Target, a BrnT family toxin from Alphaproteobacteria: MAEWDREKNRSNQAKHGVAFEDFERFNWEFAACFDIQCVDGEEREVWIGPIDDTLHVAVLTMRDDIERLISLRRATSREVELWRREF

Starting binder, a 94-residue miniprotein: MKMKERAEFLKDIIEEIASEKFERVEAKLRKRRIGLVFYDEEGEEIDRISFYVSPKSVRFRLGDIKGKIDVDVENEEDLEEFKELVRELLELVQ

## The site

BrnT proteins are the toxin half of a bacterial toxin-antitoxin pair. The face used here combined a strand running through A32, C33, F34, D35 and I36 with neighboring strands that presented E43, E45, W47, M62 and E67. A loop at W28 and E29 bordered one side, and the chain end at E86 and F87 bordered another. The surface was therefore strongly acidic, with greasy and aromatic patches between the charges.

The starting binder met it with many basic side chains. Its R33 formed salt bridges with the target's E45 and E67, R61 paired with E43, and R59 hydrogen-bonded to the backbone of C33 and F34. Its Y52 lay against C33, I36, E45 and W47.

Every structure here was modelled, and every effect on binding comes from a computed interface score, not from an experiment. Each design was compared with the running best, which at first was the starting binder.

## Design 1: K31Y and K68T

If K31Y and K68T were made together, the binder was predicted to bind the target worse, so the starting binder was kept. K31, in a binder loop, had rested against the target's W28; Y31 leaned on E67 instead. On strand 5, K68 had formed a salt bridge with E86, and T68 made no steady contact. Losing that charge pair probably contributed, though the two mutations were not separated.

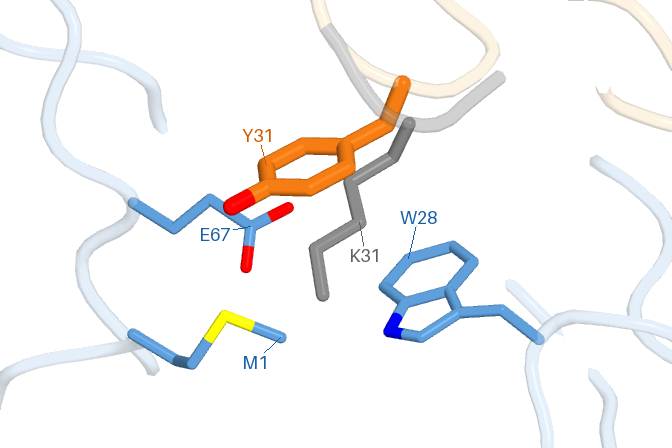
K31Y beside the target's M1, W28 and E67, with the old side chain in gray, the new one in orange and the target's residues in blue. Throughout, dashed lines are the polar contacts of just the one model drawn; the text goes by what most predictions agree on, which may be fewer bonds.

## Design 2: R33K and P55K

When introduced into the starting binder, R33K and P55K were predicted to impair binding severely, and the pair was dropped. R33, on strand 2, had bridged E45 and E67 and packed on M62. K33 kept only E45. In the loop at 55, proline had touched A32, E86 and F87, while lysine reached F87 alone. Lysine kept the positive charge at 33, so charge by itself was probably not enough there.

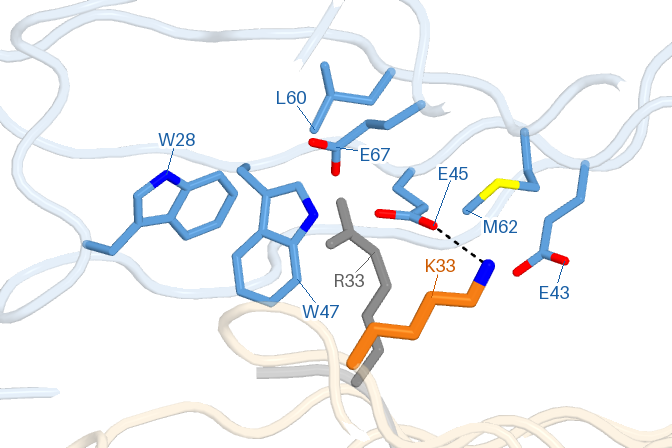
R33K among the target's E45, M62 and E67, with W28, E43, W47 and L60 nearby.

## Design 3: R61N and K66V

In the starting binder, R61N and K66V were predicted to leave binding about unchanged, and the running best stayed as it was. R61, on strand 4, exchanged its salt bridge with the target's E43 for a hydrogen bond from N61 to the same residue. On strand 5, K66 had hydrogen-bonded to the backbone of I36, whereas V66 made only slight contact with it. The polar link that N61 kept to E43 may have helped hold the level.

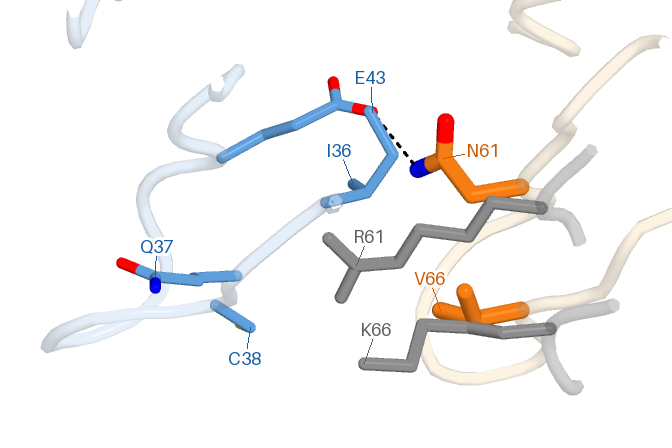
R61N and K66V near the target's I36, Q37, C38 and E43.

## Design 4: K2A, R33N and K56W

If K2A, R33N and K56W were made, the binder was predicted to bind the target far worse, and the set was not carried forward. N33 made no steady contact where R33 had held E45, M62 and E67. A2 only grazed E29, which K2 had covered. W56 kept the packing on F87 but lost the contacts of K56 with E86. New salt bridges from R32 to E67 and from K66 to D35 did not make up the difference. The uncharged, shorter side chain at 33 was a likely cause, but not an isolated one.

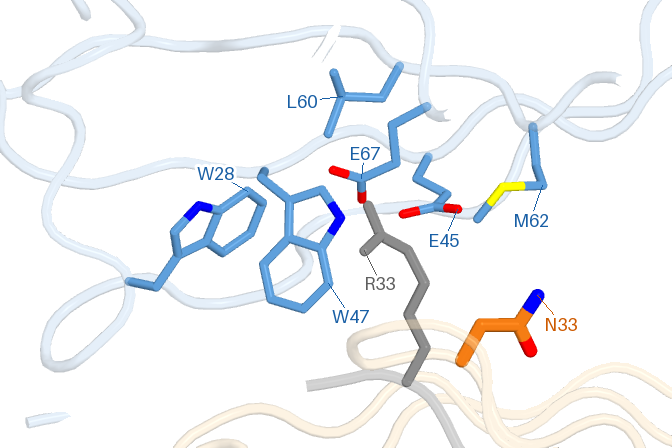
R33N facing the target's E45, M62 and E67, with W28, W47 and L60 also drawn.

## Design 5: R32Y, R33Y and R59I

When introduced into the starting binder, R32Y, R33Y and R59I were predicted to impair binding severely, so the running best stood. Y32 still packed on W28 and W47 and hydrogen-bonded to E29. Y33, however, only brushed E45, and I59 kept C33 but lost the hydrogen bonds of R59 to the backbone of C33 and F34. An isoleucine side chain cannot hydrogen-bond, which probably hurt at 59.

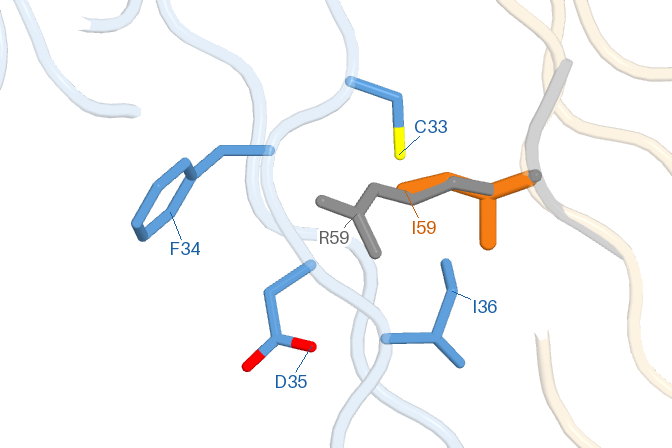
R59I along the target strand at C33, F34, D35 and I36.

## Design 6: K2R, R33Y and K66Y

In the starting binder, K2R, R33Y and K66Y were predicted to reduce binding, and the running best was retained. R2 covered E29 much as K2 had, and Y66 packed on I36. Y33 touched M62 but gave up both salt bridges. The binder's R30 gained a salt bridge with E67, evidently without full compensation. The loss of charge at 33 is a reasonable suspect.

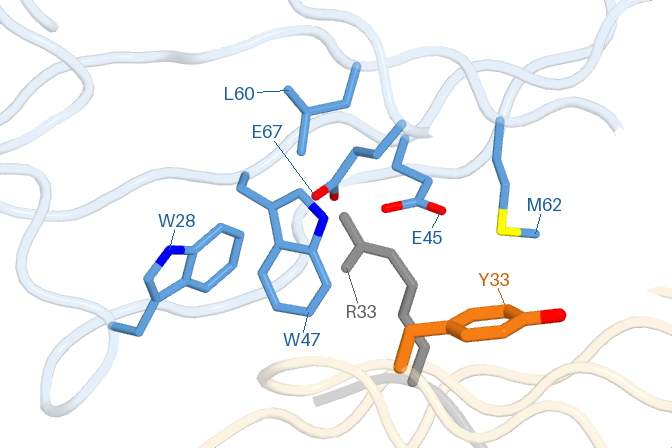
R33Y near the target's M62, E45 and E67, with W28, W47 and L60 around it.

## Design 7: R33M, V53L and K56N

If R33M, V53L and K56N were made, the binder was predicted to bind the target worse, and the starting binder remained the running best. M33 packed on E45 and W47 without any salt bridge. L53, like V53, made only marginal contact. N56 hydrogen-bonded to the backbone of E86 but lost the packing of K56 on E86 and F87. A neutral side chain facing E45 and E67 probably cost something.

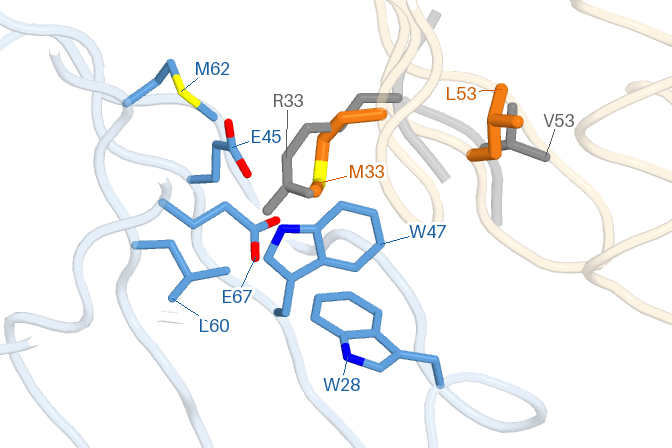
R33M and V53L near the target's E45, W47, M62 and E67, with W28 and L60.

## Design 8: K56E and R59M

When introduced into the starting binder, K56E and R59M were predicted to impair binding, and neither was kept. E56 still met E86 but no longer F87. M59 packed on C33, D35 and I36, yet lost the hydrogen bonds of R59 to the target backbone. Placing a negative charge at 56 beside the target's E86 was probably unfavorable too, and the design could not divide the blame.

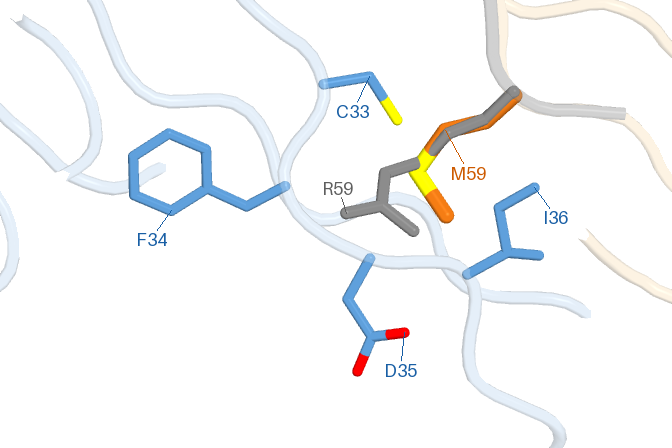
R59M over the target's C33, F34, D35 and I36.

## Design 9: K31E, S54P and K66V

In the starting binder, K31E, S54P and K66V were predicted to reduce binding greatly, so all three were set aside. The model gave no trustworthy placement for any of the three new side chains, and new contacts cannot explain the result. In the running best, S54 had hydrogen-bonded to the backbone of C33, a bond proline's side chain cannot make. K66V had been tolerated alongside R61N, so suspicion falls more on the other two.

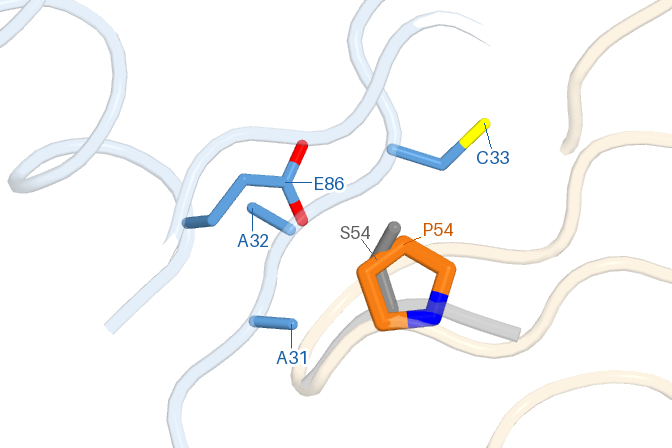
S54P near the target's A31, A32, C33 and E86.

## Design 10: P55G and K66I

If P55G and K66I were made, the binder was predicted to bind the target better, and this design became the running best. G55 lost the packing of P55 on A32, E86 and F87, but its backbone hydrogen-bonded to E86. I66 packed on I36 where K66 had hydrogen-bonded to that residue's backbone. Nearby, S54 now touched E86 and M3 touched F87. A greasy side chain against I36 plausibly helped, though the gain belongs to the pair.

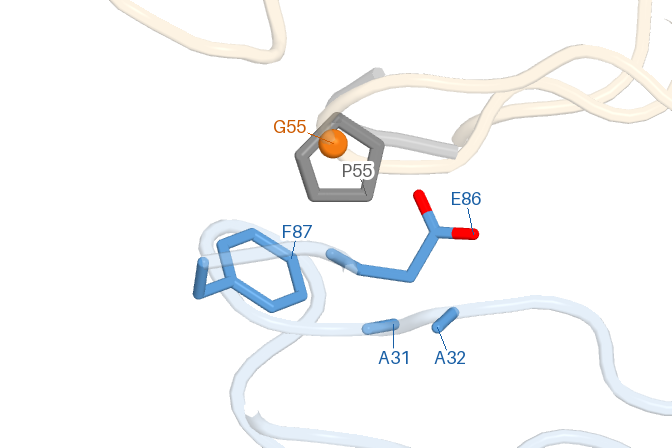
P55G beside the target's A31, A32, E86 and F87.

## Design 11: M3N, R30F and S57T

When introduced into the running best, M3N, R30F and S57T were predicted to improve binding, and all three were carried forward. N3, on helix 1, kept the contacts of M3 with E29 and F87 and added a side-chain hydrogen bond to the backbone of E29. F30 gave up the salt bridge of R30 with D65 and packed on M62 and E67. T57 kept the hydrogen bonds to E86 and also packed on it. The added polar and greasy contacts probably worked together.

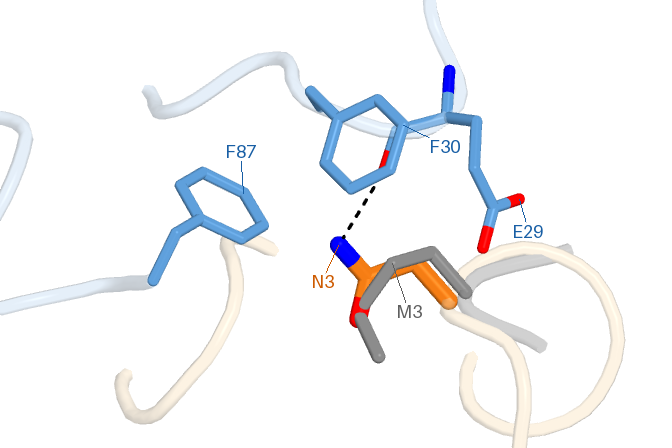
M3N against the target's E29, F30 and F87.

## Design 12: R32K and D64Q

In the running best, R32K and D64Q were predicted to leave binding about unchanged, and neither was adopted. K32 lost the salt bridge with E29 but still packed on W28 and W47, and it hydrogen-bonded to the backbone of W28 and A31. D64 had barely met C38, and Q64 made no steady contact. The retained packing on the two tryptophans may explain the tolerance.

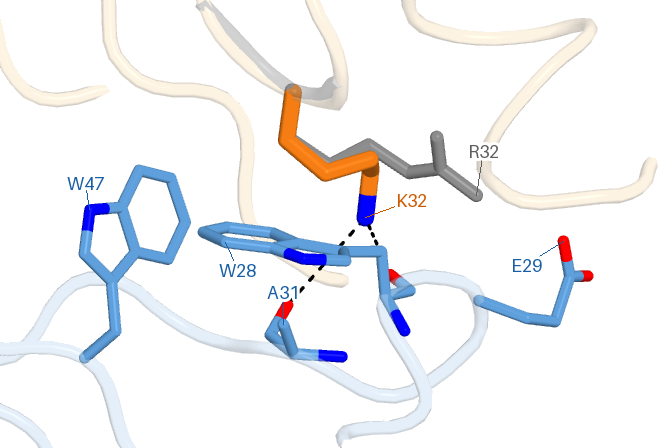
R32K near the target's W28, E29, A31 and W47.

## Design 13: I17L, K31R and Y52F

If I17L, K31R and Y52F were made, the binder was predicted to bind the target about equally well, so the running best did not change. Residue 17 touched nothing on the target before or after. R31 kept the packing of K31 on W28 and its salt bridge with E67. F52 lost the hydrogen bond to E43 but held the packing on C33, I36, E45 and W47, which probably mattered more.

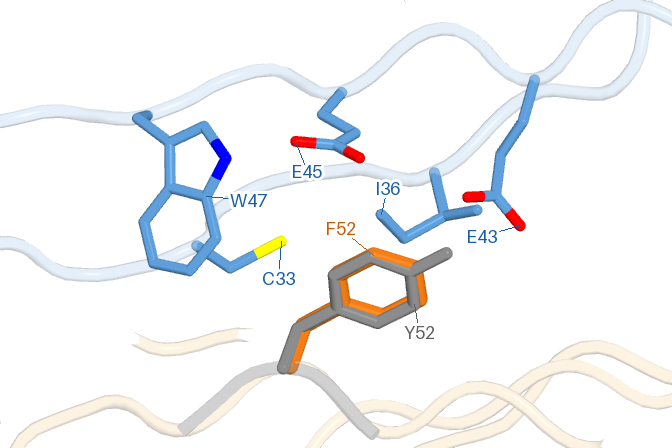
Y52F among the target's C33, I36, E43, E45 and W47.

## Design 14: K31E and Y52F

When introduced into the running best, K31E and Y52F were predicted to impair binding severely, and the running best stayed in place. F52 still packed on I36, E45 and W47. E31 kept W28 but lost the salt bridge with E67, and F30 lost its packing on M62 and E67. Since Y52F had been tolerated beside K31R, the acidic side chain at 31, near the target's E67, was the likelier cause.

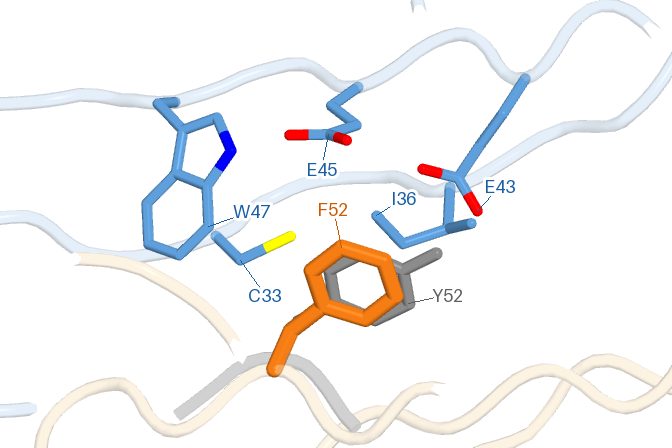
Y52F, here made with K31E, beside the target's C33, I36, E43, E45 and W47.

## Design 15: R32L and K56R

In the running best, R32L and K56R were predicted not to alter binding appreciably, and they were not carried forward. L32 lost the salt bridge with E29 and the hydrogen bond to the backbone of W28, yet packed on W28, A31 and W47. R56 reproduced the contacts of K56 with E86. Greasy packing at 32 probably offset the lost charge.

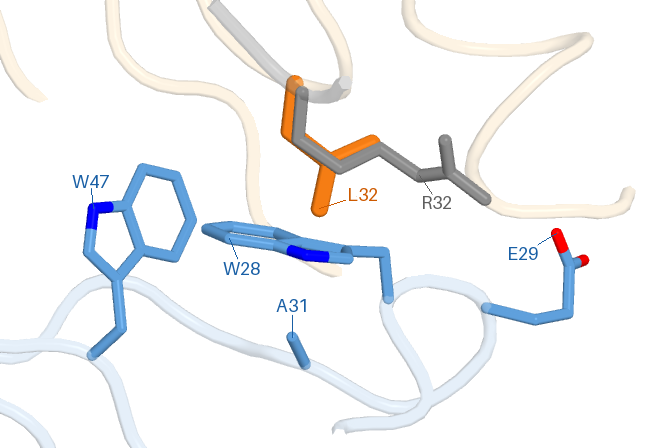
R32L against the target's W28, A31 and W47, with E29 nearby.

## Design 16: K31R, Y52F and G55P

If K31R, Y52F and G55P were made, the binder was predicted to bind the target about equally well, and the running best was left alone. R31 and F52 behaved as they had in design 13. P55 replaced the backbone hydrogen bond of G55 to E86 with packing on E86 and F87, while N3 lost its touch on F87. One kind of contact may simply have stood in for another.

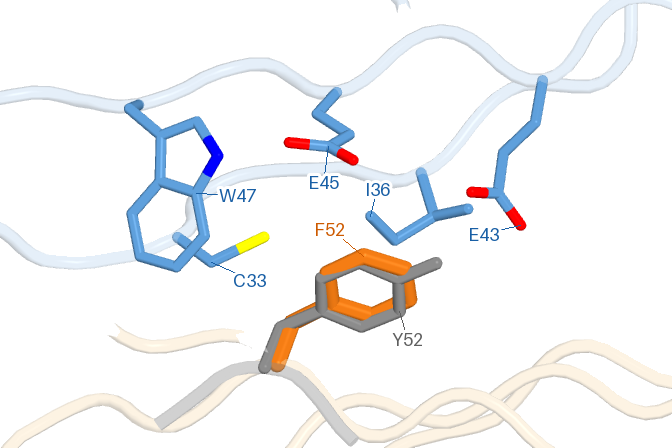
Y52F, here made with K31R and G55P, near the target's C33, I36, E43, E45 and W47.

## Design 17: K31E, T57S and R61H

When introduced into the running best, K31E, T57S and R61H were predicted to impair binding, and none was kept. E31 again lost the salt bridge with E67. S57 kept its hydrogen bonds to E86 but not the packing, and H61 touched E43 without the salt bridge of R61. Fewer charge pairs with an acidic surface is the simplest reading, with the shares unresolved.

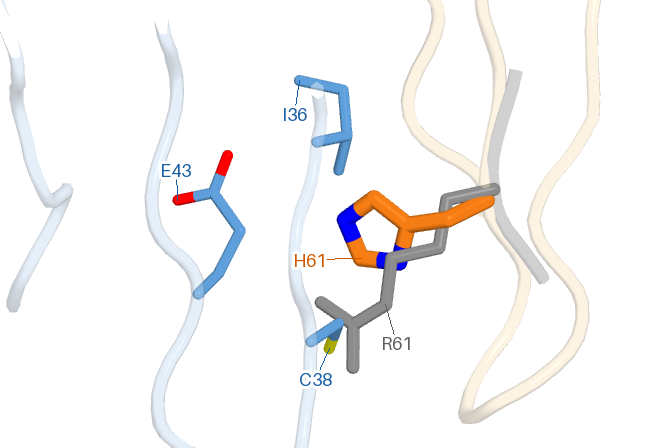
R61H facing the target's E43, with I36 and C38 nearby.

## The best design and what the target wanted

Design 11 finished as the overall best, predicted to bind far better than the starting binder. It carried M3N, R30F, P55G, S57T and K66I.

Final binder: MKNKERAEFLKDIIEEIASEKFERVEAKLFKRRIGLVFYDEEGEEIDRISFYVSGKTVRFRLGDIIGKIDVDVENEEDLEEFKELVRELLELVQ

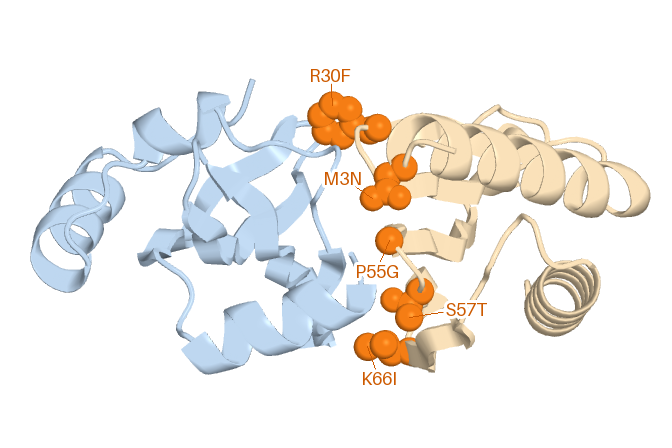
The whole final complex, with the target in pale blue, the binder in pale orange and the side chains that differ from the start as orange spheres.

The predictions favored a binder that answered this target's acids with basic side chains and filled the spaces between them with greasy ones. Position 33 was the clearest case: lysine, asparagine, tyrosine and methionine all accompanied losses, always with other mutations present, so arginine facing E45 and E67 was the safest choice. Position 31 wanted a positive charge near E67. Arginine served as well as lysine, while every design with glutamate there lost ground.

At 59, arginine's hydrogen bonds to the backbone of C33 and F34 seemed worth keeping, since isoleucine and methionine both appeared in weaker designs. Position 61 wanted a polar partner for E43; asparagine was tolerated, and histidine remained in doubt. At 56, lysine or arginine suited E86, and tryptophan, asparagine and glutamate came only with losses.

Packing mattered most at 52, where phenylalanine could replace tyrosine, and at 32, where lysine or leucine held on to W28 and W47 as arginine did. Isoleucine at 66, against I36, and phenylalanine at 30, against M62, both arrived within improved sets, as did asparagine at 3 and threonine at 57. Position 55 accepted glycine or proline, but lysine there came with a large loss. The predictions advised against acids at 31, neutral side chains at 33 and proline at 54, the last on the evidence of a single, poorly resolved design.